# Recognition of a Clostridium endoglucanase by a nanobody

The target is an endoglucanase from Clostridium, or possibly one domain of it. The site is mostly helical, with a short loop, and mixes nonpolar side chains with polar and acidic ones. The binder is a nanobody of 126 residues, numbered sequentially along its chain.

Target sequence: MCIDVICAAFLHISHLDDFDISFLKEYLNIETNQIVENIITIMGASCRIQYRNIISNYLSSDNQNIVDAAEEALETLDFMVQQKER

Starting nanobody: QVQLQESGGGLVQAGGSLRLSCAASGNLFSYYNMGWYRQAPGKERELVASILITGRTNYADSVKGRFTISRDNAKNTVYLQMNSLKPEDTAVYYCAATSELVPPSRLFDVGYIAYWGQGTQVTVSS

In silico complex, binder last:
């Protein structure tokens, strides 16, 4: 199953819970900008702070959709982690 | 599964106000970005306002300053306060939910909406 089909399947999930998404890291350096955009959005919605640094690397991307996705993903991640800790 | 039910539509004179409500079923409302769309006769459905799970809002230029979107996660409800209504606001208004997993570049694309309400008619007379 190719990675673009896997990313599309995430659109049918209401939220990630404890689902292991660590395998997505392997695709960030080899996939299209649209797939990268999808992956960083999934990481932002994960409520898992270990992805923060990976997402932050994309703030300097030359693709504006990736920059926008990274900014939104960081805001979402920080929001969700803060809500969980309260 | 999420089911969305709009209410609050009706007939109002130009300059008037209406408040639309969208009640969501299910336990996962807080994981959805929510939006209000509208469709006038003979036109394509358009995004009017959106509110993210973080609380960040966006508005179509045609409604900025007149419409306010808000959400109440405890009540599983999203609202659209519509002030200073104009006849061109006449449309069927739809509540919509999209997954937090949809990136912002596609968040407003109707093909990425996971759930739609049935719609409520708003008619603004001159």
């Amino acid at each position: 199953m190719c990675i673009d089909v896997i990313c599309a399947a995430f659109l049918h999930i209401s939220h990630l819970d404890d689902f292991d998404i660590s395998f997505l890291k392997e695709y960030l350096n080899i996939e299209t900008n649209q797939i990268v955009e999808n992956i960083i959005t999934i990481m932002g919605a994960s409520c898992r702070i270990q992805y923060r640094n990976i997402i932050s690397n994309y703030l300097s991307s030359d693709n504006q959709n990736i920059v926008d996705a990274a900014e939104e993903a960081l805001e979402t991640l920080d929001f969700m982690v803060q809500q969980k800790e309260r | 599964q999420v089911q969305l039910q709009e209410s609050g539509g009706g007939l109002v004179q130009a300059g008037g106000s209406l408040r639309l409500s969208c009640a969501a079923s299910g336990n996962l409302f807080s994981y959805y970005n929510m939006g209000w769309y509208r469709q006038a006769p003979g036109k394509e459905r358009e995004l009017v306002a959106s509110i993210l799970i973080t609380g960040r809002t966006n508005y179509a230029d045609s409604v900025k300053g007149r419409f306010t979107i808000s959400r109440d996660n405890a009540k599983n409800t999203v609202y659209l306060q519509m002030n200073s209504l104009k006849p061109e606001d006449t449309a069927v208004y739809y509540c919509a939910a999209t997954s937090e997993l949809v990136p912002p570049s596609r968040l407003f694309d109707v093909g990425y909406i996971a759930y739609w309400g049935q719609g409520t008619q708003v008619t603004v007379s001159s």

Every structure and every effect on binding described here is computed, not measured.

At the start, the nanobody's CDR1 lies against target Ser14, His15 and Met80, and CDR2 reaches Phe79, Glu72 and Glu75. CDR3 covers the nonpolar patch around target Leu11 and extends to Glu37 and Asn38. Each round mutates the current lead, initially this design.

## Round 1: serine 99 to asparagine

Per the model, changing serine 99 to asparagine in CDR3 probably impairs recognition, and the mutation is dropped. The serine only grazes target Phe10, Leu11 and Ile13, yet the variant has no reliable pose. There may be too little room for the larger amide.

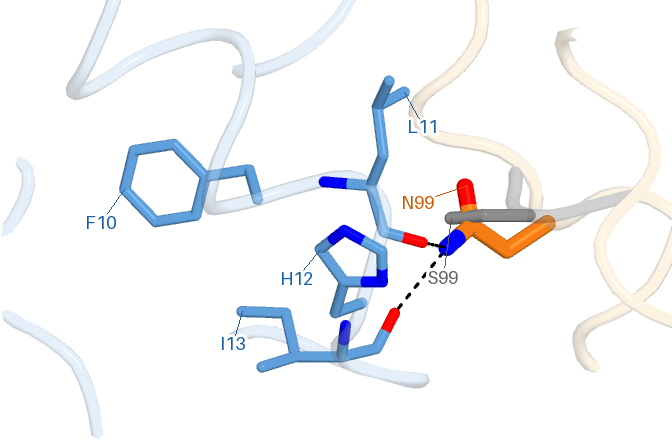
Serine 99 (gray) to asparagine (orange), with target Phe10, Leu11, His12 and Ile13 in blue. Here and below, any dashes link polar atoms that lie close in one sampled model; some don't hold up in repeat predictions, and the text doesn't count them.

## Round 2: tyrosine 31 to asparagine

Mutating tyrosine 31 to asparagine in CDR1 likely makes a looser binder, so tyrosine stays. Its ring rests on target His15 and Met80. Asparagine hydrogen-bonds to His15 and the Ser14 backbone but leaves Met80, suggesting that these polar contacts do not repay the lost packing.

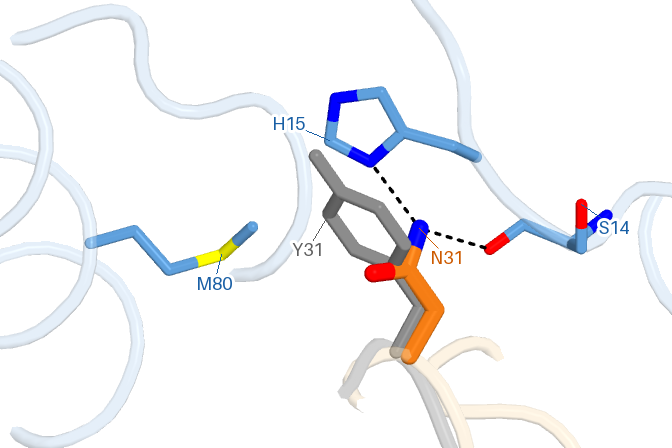
Tyrosine 31 to asparagine, with target Ser14, His15 and Met80.

## Round 3: tyrosine 112 to leucine

The tyrosine 112 to leucine variant is predicted to fall far short of the current lead and is set aside. This CDR3 tyrosine lies against target Leu11, and with leucine the model finds no dependable pose. In this design, the broad ring may help seat the loop.

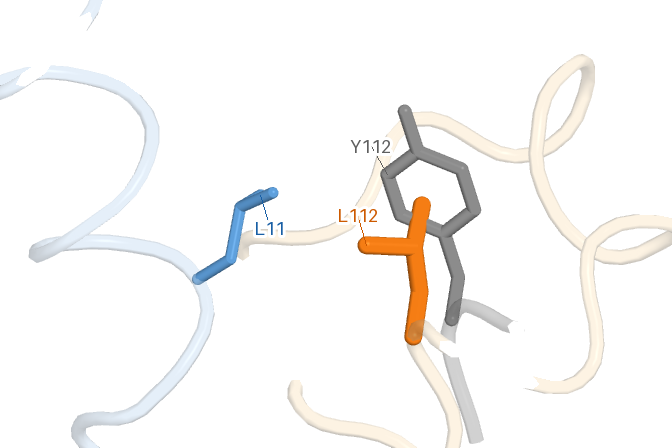
Tyrosine 112 to leucine, with target Leu11.

## Round 4: mutations at 32, 54, 56 and 106

With tyrosine 32 to leucine, threonine 54 to leucine, arginine 56 to asparagine and arginine 106 to asparagine, the complex is expected to be much less stable. None is kept. In the lead, Tyr32 touches target Ser14, Thr54 touches Phe79, Arg56 pairs with Glu72 and Glu75, and Arg106 meets Gln34 and Asn38. The variant has no reliable pose, and no single mutation can be blamed.

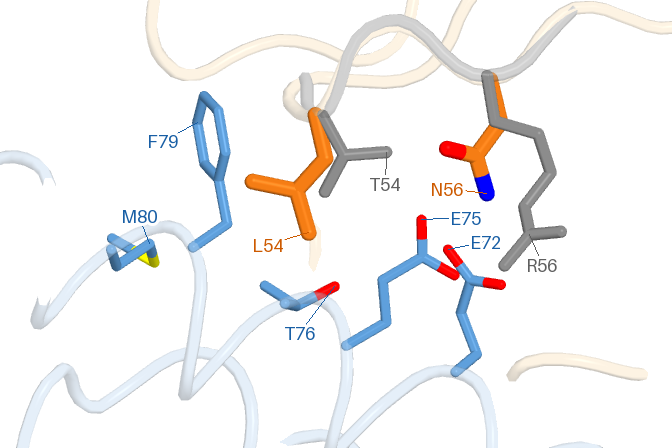
Threonine 54 to leucine and arginine 56 to asparagine, laid onto the earlier pose, with target Glu72, Glu75 and Phe79.

## Round 5: tyrosine 31 to aspartate

In the model, tyrosine 31 to aspartate probably weakens recognition, and the lead is unchanged. No convincing pose replaces the one with the ring against target His15 and Met80. Like asparagine, aspartate is short and polar, so both results point to a need for nonpolar surface here.

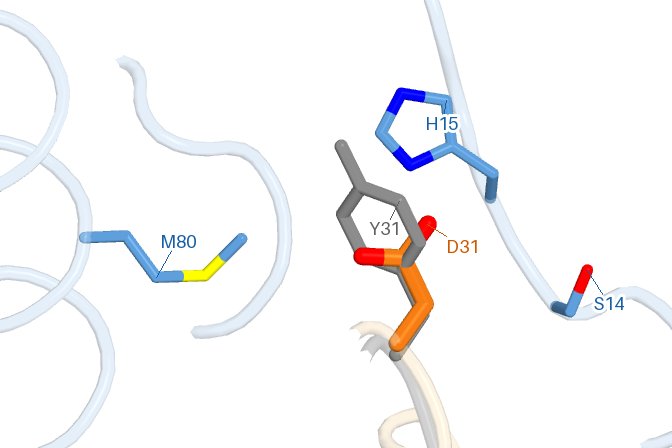
Tyrosine 31 to aspartate, with target Ser14, His15 and Met80.

## Round 6: leucine 107 to arginine

Changing leucine 107 to arginine likely makes a tighter binder, which becomes the current lead. The CDR3 leucine has no steady target contact, whereas the long, positive arginine forms a salt bridge with target Glu72. This plausibly steadies the loop, since binder Leu101, Pro103 and Ser105 also gain contacts with target Ala45, Asn38 and Glu37, respectively.

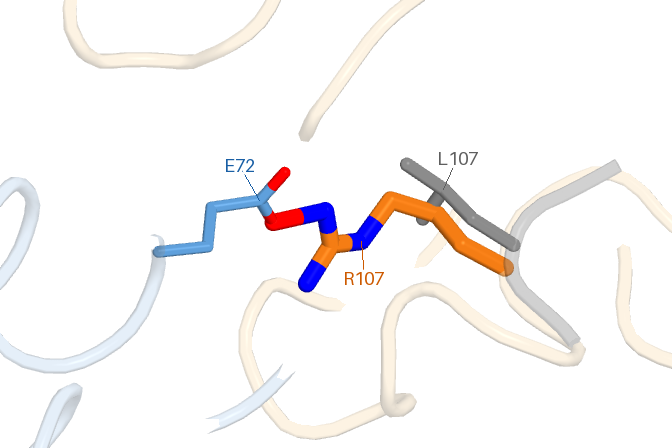
Leucine 107 to arginine, with target Glu72.

## Round 7: proline 104 to alanine

The proline 104 to alanine variant's computed binding greatly underperforms the current lead, so proline stays. Its ring fits against target Ala69 and Glu72, while alanine only brushes Glu72. Binder Ser105 also leaves target Asn65. This version of CDR3 may depend on proline's packing or rigidity.

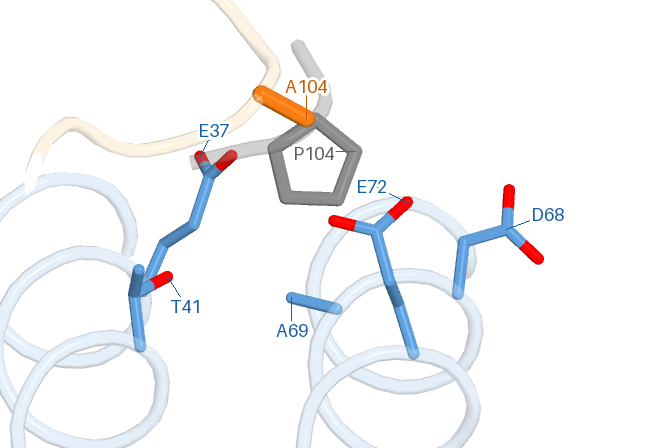
Proline 104 to alanine, with target Ala69 and Glu72.

## Round 8: glutamate 100 to isoleucine

Assuming the binder acquires glutamate 100 to isoleucine, the complex is predicted to be more stable, and this variant takes the lead. Glutamate touches target Ala45. Isoleucine keeps that contact and adds Met80, while binder Ile53 gains target Phe79. A hydrocarbon side chain presumably suits these nonpolar neighbors better than a charge. The gain comes despite binder Ser105 leaving target Asn65 and Arg106 losing a salt bridge to Glu37.

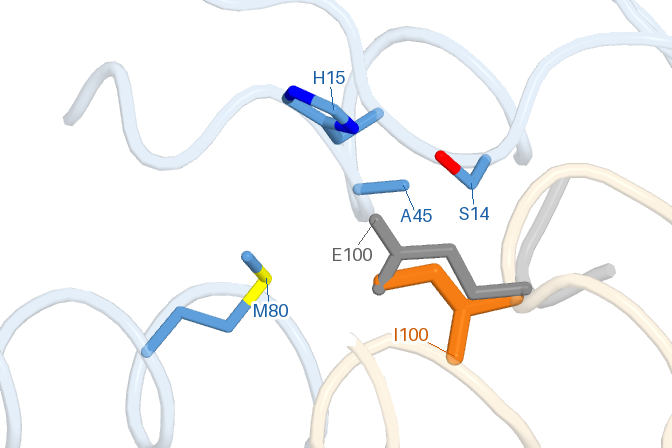
Glutamate 100 to isoleucine, with target Ala45 and Met80.

## Round 9: arginine 106 to lysine

Per the model, arginine 106 to lysine probably leaves recognition intact, and the lead keeps arginine. Both long, positive side chains lie against target Gln34, so this CDR3 contact seems not to need arginine's guanidinium group.

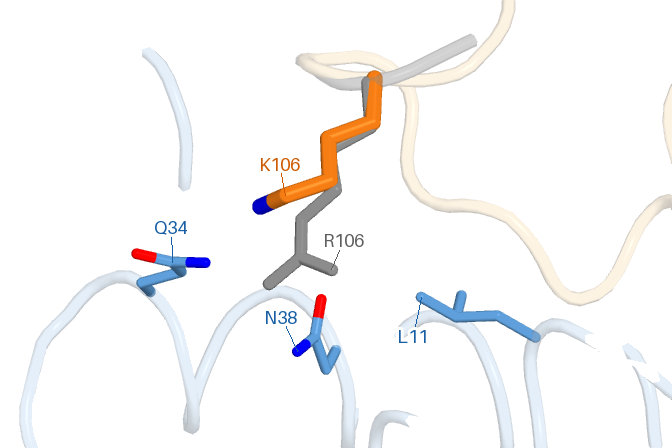
Arginine 106 to lysine, with target Leu11, Gln34 and Asn38.

## Round 10: leucine 52 to isoleucine

Mutating leucine 52 to isoleucine in CDR2 likely makes the binder neither tighter nor looser, and is not adopted. Either isomer rests against target Glu72. Binder Ser105 regains target Asn65, with no evident benefit.

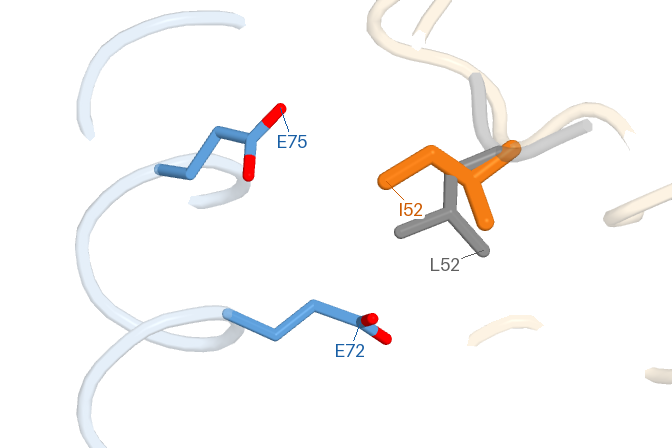
Leucine 52 to isoleucine, with target Glu72 and Glu75.

## Round 11: valine 102 to alanine

The valine 102 to alanine variant's predicted binding parallels the current lead, which stands. Valine packs against target Leu11, while alanine only skims Leu11 and Thr41. Binder Leu101 also loses target Ala45, and Pro104 loses Glu72. These contacts appear individually minor or dispensable in this setting.

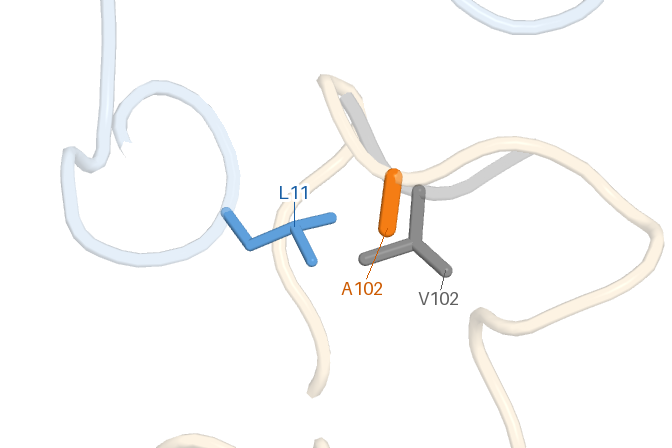
Valine 102 to alanine, with target Leu11.

## Round 12: leucine 101 to lysine

With leucine 101 to lysine, the complex is expected to be about as stable as before, and leucine is retained. Leucine nestles among target Phe10, Ile13, Leu16, Ile42 and Ala45. Lysine keeps Phe10 and Leu16 and hydrogen-bonds to the backbone of Ile13 and Ser14. Its hydrocarbon stem and polar tip may together offset the lost packing, though neighboring contacts also shift.

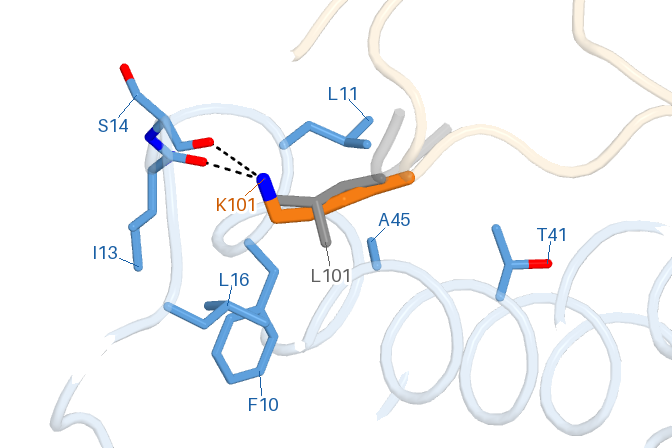
Leucine 101 to lysine, with target Phe10, Ile13, Ser14 and Leu16.

## Round 13: mutations at 52, 53, 101 and 106

Per the model, combining leucine 52 to glycine, isoleucine 53 to leucine, leucine 101 to isoleucine and arginine 106 to threonine probably impairs recognition. The set is discarded. Gly52 leaves target Glu72, Leu53 keeps Phe79 but loses Met80, and Thr106 hardly reaches Gln34. Ile101 meets only target Phe10 and Leu11. Packing thins at several places, so the cost cannot be assigned to one.

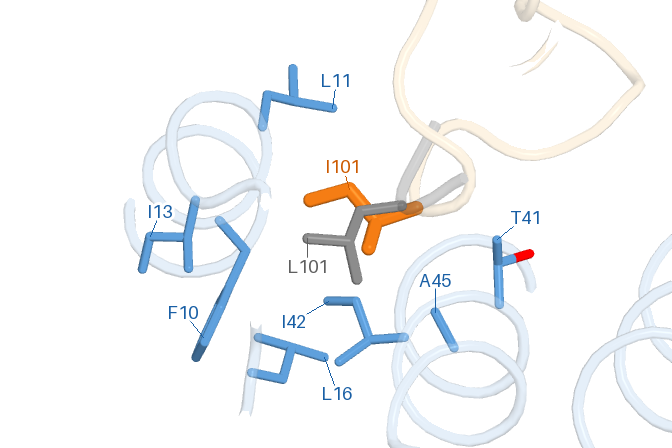
Leucine 101 to isoleucine, with target Phe10, Leu11, Ile13, Leu16, Ile42 and Ala45.

## Round 14: proline 103 to leucine

Changing proline 103 to leucine likely makes a far looser binder, so proline remains. It sits against target Glu37 and Thr41, whereas leucine meets Asn38. Binder Leu101 loses target Ile42, Pro104 shifts from Ala69 to Thr41, and the Ser105 backbone loses its hydrogen bond to Glu37. The spread of these changes suggests that the compact, rigid proline positions CDR3.

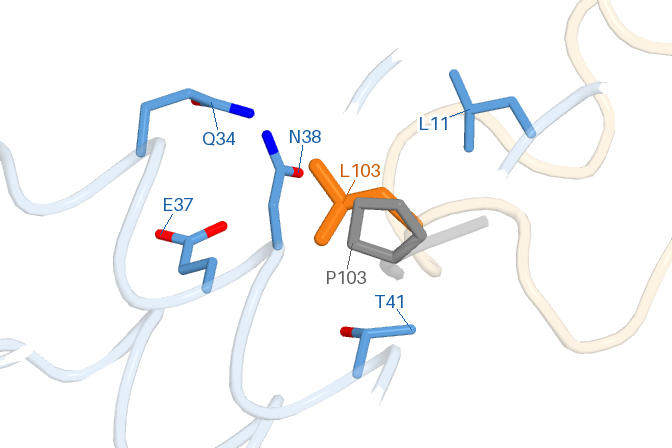
Proline 103 to leucine, with target Glu37, Asn38 and Thr41.

## Round 15: arginine 56 to histidine

The arginine 56 to histidine variant's modelled binding matches the current lead, and arginine stays. A hydrogen bond to target Glu75 replaces the salt bridge, and binder Thr54 no longer packs against that glutamate. A polar partner seems sufficient at this CDR2 position, even without a full charge.

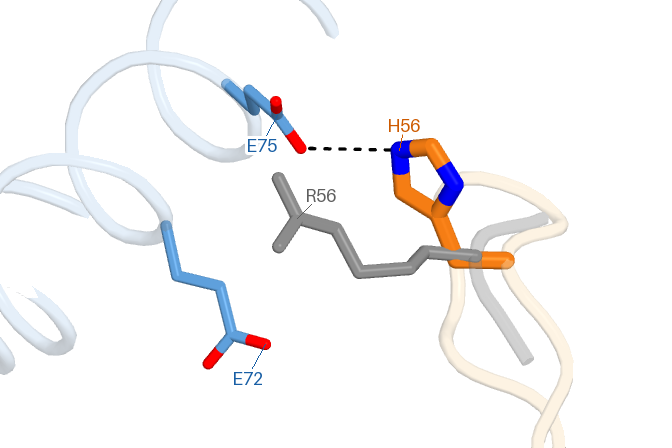
Arginine 56 to histidine, with target Glu72 and Glu75.

## Round 16: threonine 54 to isoleucine

Given threonine 54 to isoleucine, the predicted stability of the complex is about the same, and the mutation is not carried forward. Both branched side chains touch target Glu75 and Phe79. Threonine's hydrogen bond to Glu75 disappears, so it is either minor or offset by added nonpolar surface.

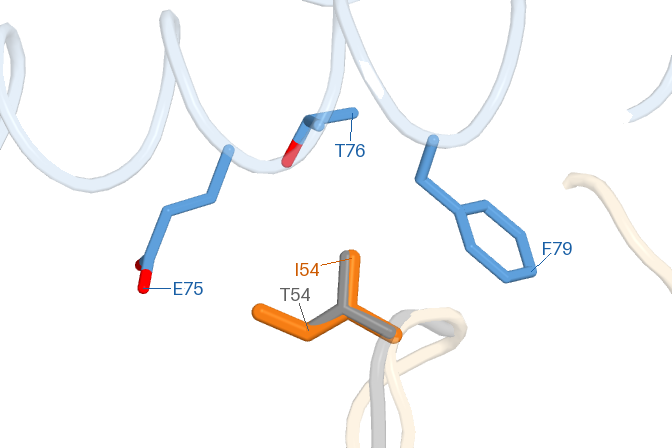
Threonine 54 to isoleucine, with target Glu75, Thr76 and Phe79.

## Round 17: mutations at 98, 104, 105 and 112

Per the model, threonine 98 to valine, proline 104 to alanine, serine 105 to arginine and tyrosine 112 to leucine together probably enhance recognition. All four enter the current lead.

Ser105 hydrogen-bonds to target Glu37, whereas Arg105 forms a salt bridge with it, hydrogen-bonds to Asn38 and lies along Gln34. Position 98 has no steady target contact either way, Ala104 only brushes target Glu72, and Leu112 keeps Leu11. Binder Pro103 leaves Glu37.

Ala104 and Leu112 were each very costly alone in earlier leads, so their effects appear to depend on context. The new arginine is a plausible source of compensation, but no variant isolates it.

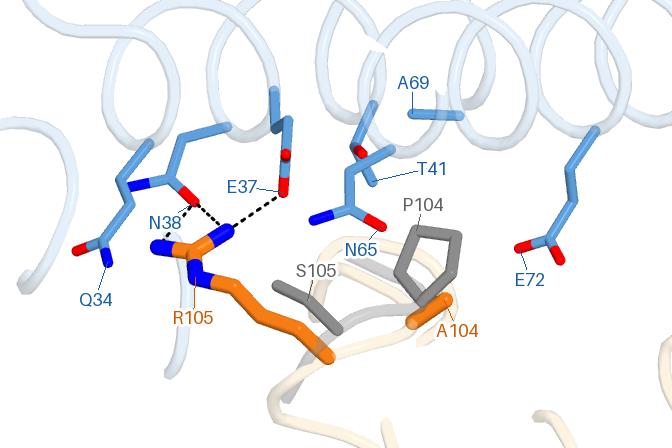
Serine 105 to arginine and proline 104 to alanine, with target Gln34, Glu37, Asn38, Ala69 and Glu72.

## Round 18: mutations at 32, 53, 56 and 99

Together, tyrosine 32 to serine, isoleucine 53 to glutamate, arginine 56 to leucine and serine 99 to alanine likely make a much looser binder, and all are dropped. In the lead, Tyr32 touches target Ser14, Ile53 covers Phe79 and Met80, Arg56 pairs with Glu75, and Ser99 hydrogen-bonds to the Ile13 backbone. The variant has no trustworthy pose. Putting a charge against nonpolar residues and removing polar partners could both contribute.

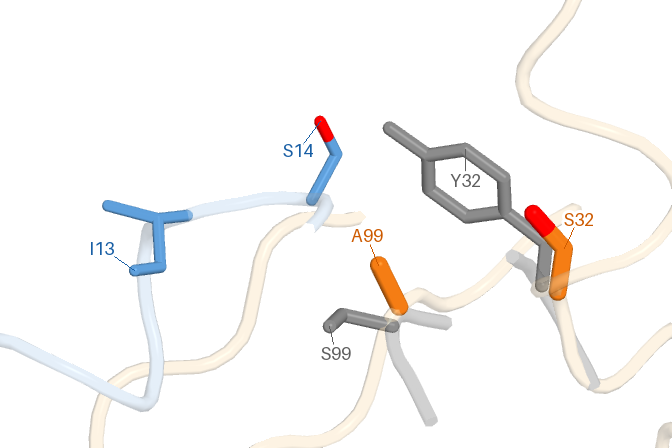
Serine 99 to alanine and tyrosine 32 to serine, laid onto the earlier pose, with target Ile13 and Ser14.

## Round 19: isoleucine 100 to proline

The isoleucine 100 to proline variant is predicted to underperform the current lead, so isoleucine stays. Proline still touches target Ala45 and Met80, so its own contacts do not explain the decline. Binder Tyr31 loses target His15, perhaps because proline alters the nearby backbone.

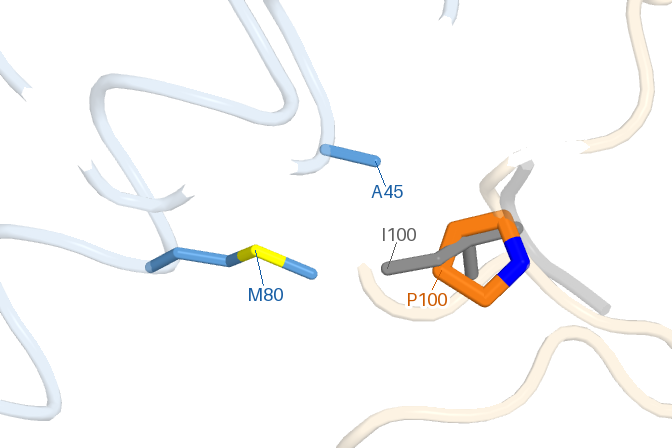
Isoleucine 100 to proline, with target Ala45 and Met80.

## The resulting design

The best design is the lead from round 17, with a confidently modelled interface and far better predicted binding than the start. It carries Val98, Ile100, Ala104, Arg105, Arg107 and Leu112, all in CDR3.

Final nanobody: QVQLQESGGGLVQAGGSLRLSCAASGNLFSYYNMGWYRQAPGKERELVASILITGRTNYADSVKGRFTISRDNAKNTVYLQMNSLKPEDTAVYYCAAVSILVPARRRFDVGLIAYWGQGTQVTVSS

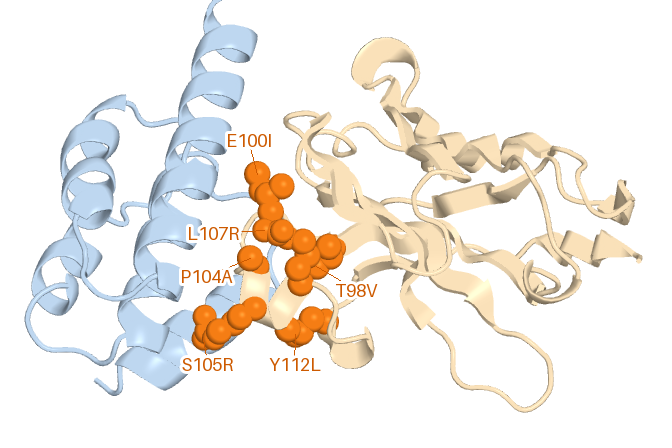
The whole final complex, with the target pale blue, the binder pale orange and side chains that differ from the start as orange spheres.

## What this target wants from a binder

The predictions favor nonpolar packing flanked by partners for the target's glutamates. Binder Tyr31, Ile53 and Ile100 gather around target Met80, with an aromatic ring preferred at 31 and isoleucine preferred over glutamate or proline at 100. Leu101 fills the patch around target Leu16 and Ile42, although lysine can substitute. Pro103 appears to set the shape of CDR3, and a small serine suits position 99.

Among charged contacts, binder Arg107 against target Glu72 has the most direct support. Arg105 against Glu37 is favored as part of a combination, and either arginine or histidine at 56 serves Glu75. Binder positions 52, 54, 102 and 106 tolerate conservative changes.

The predictions argue against short polar residues at binder position 31, asparagine at 99, leucine at 103 and stripping several contacts at once. Pro104 and Tyr112 are best left in place unless changed within a combination that the model supports as a whole.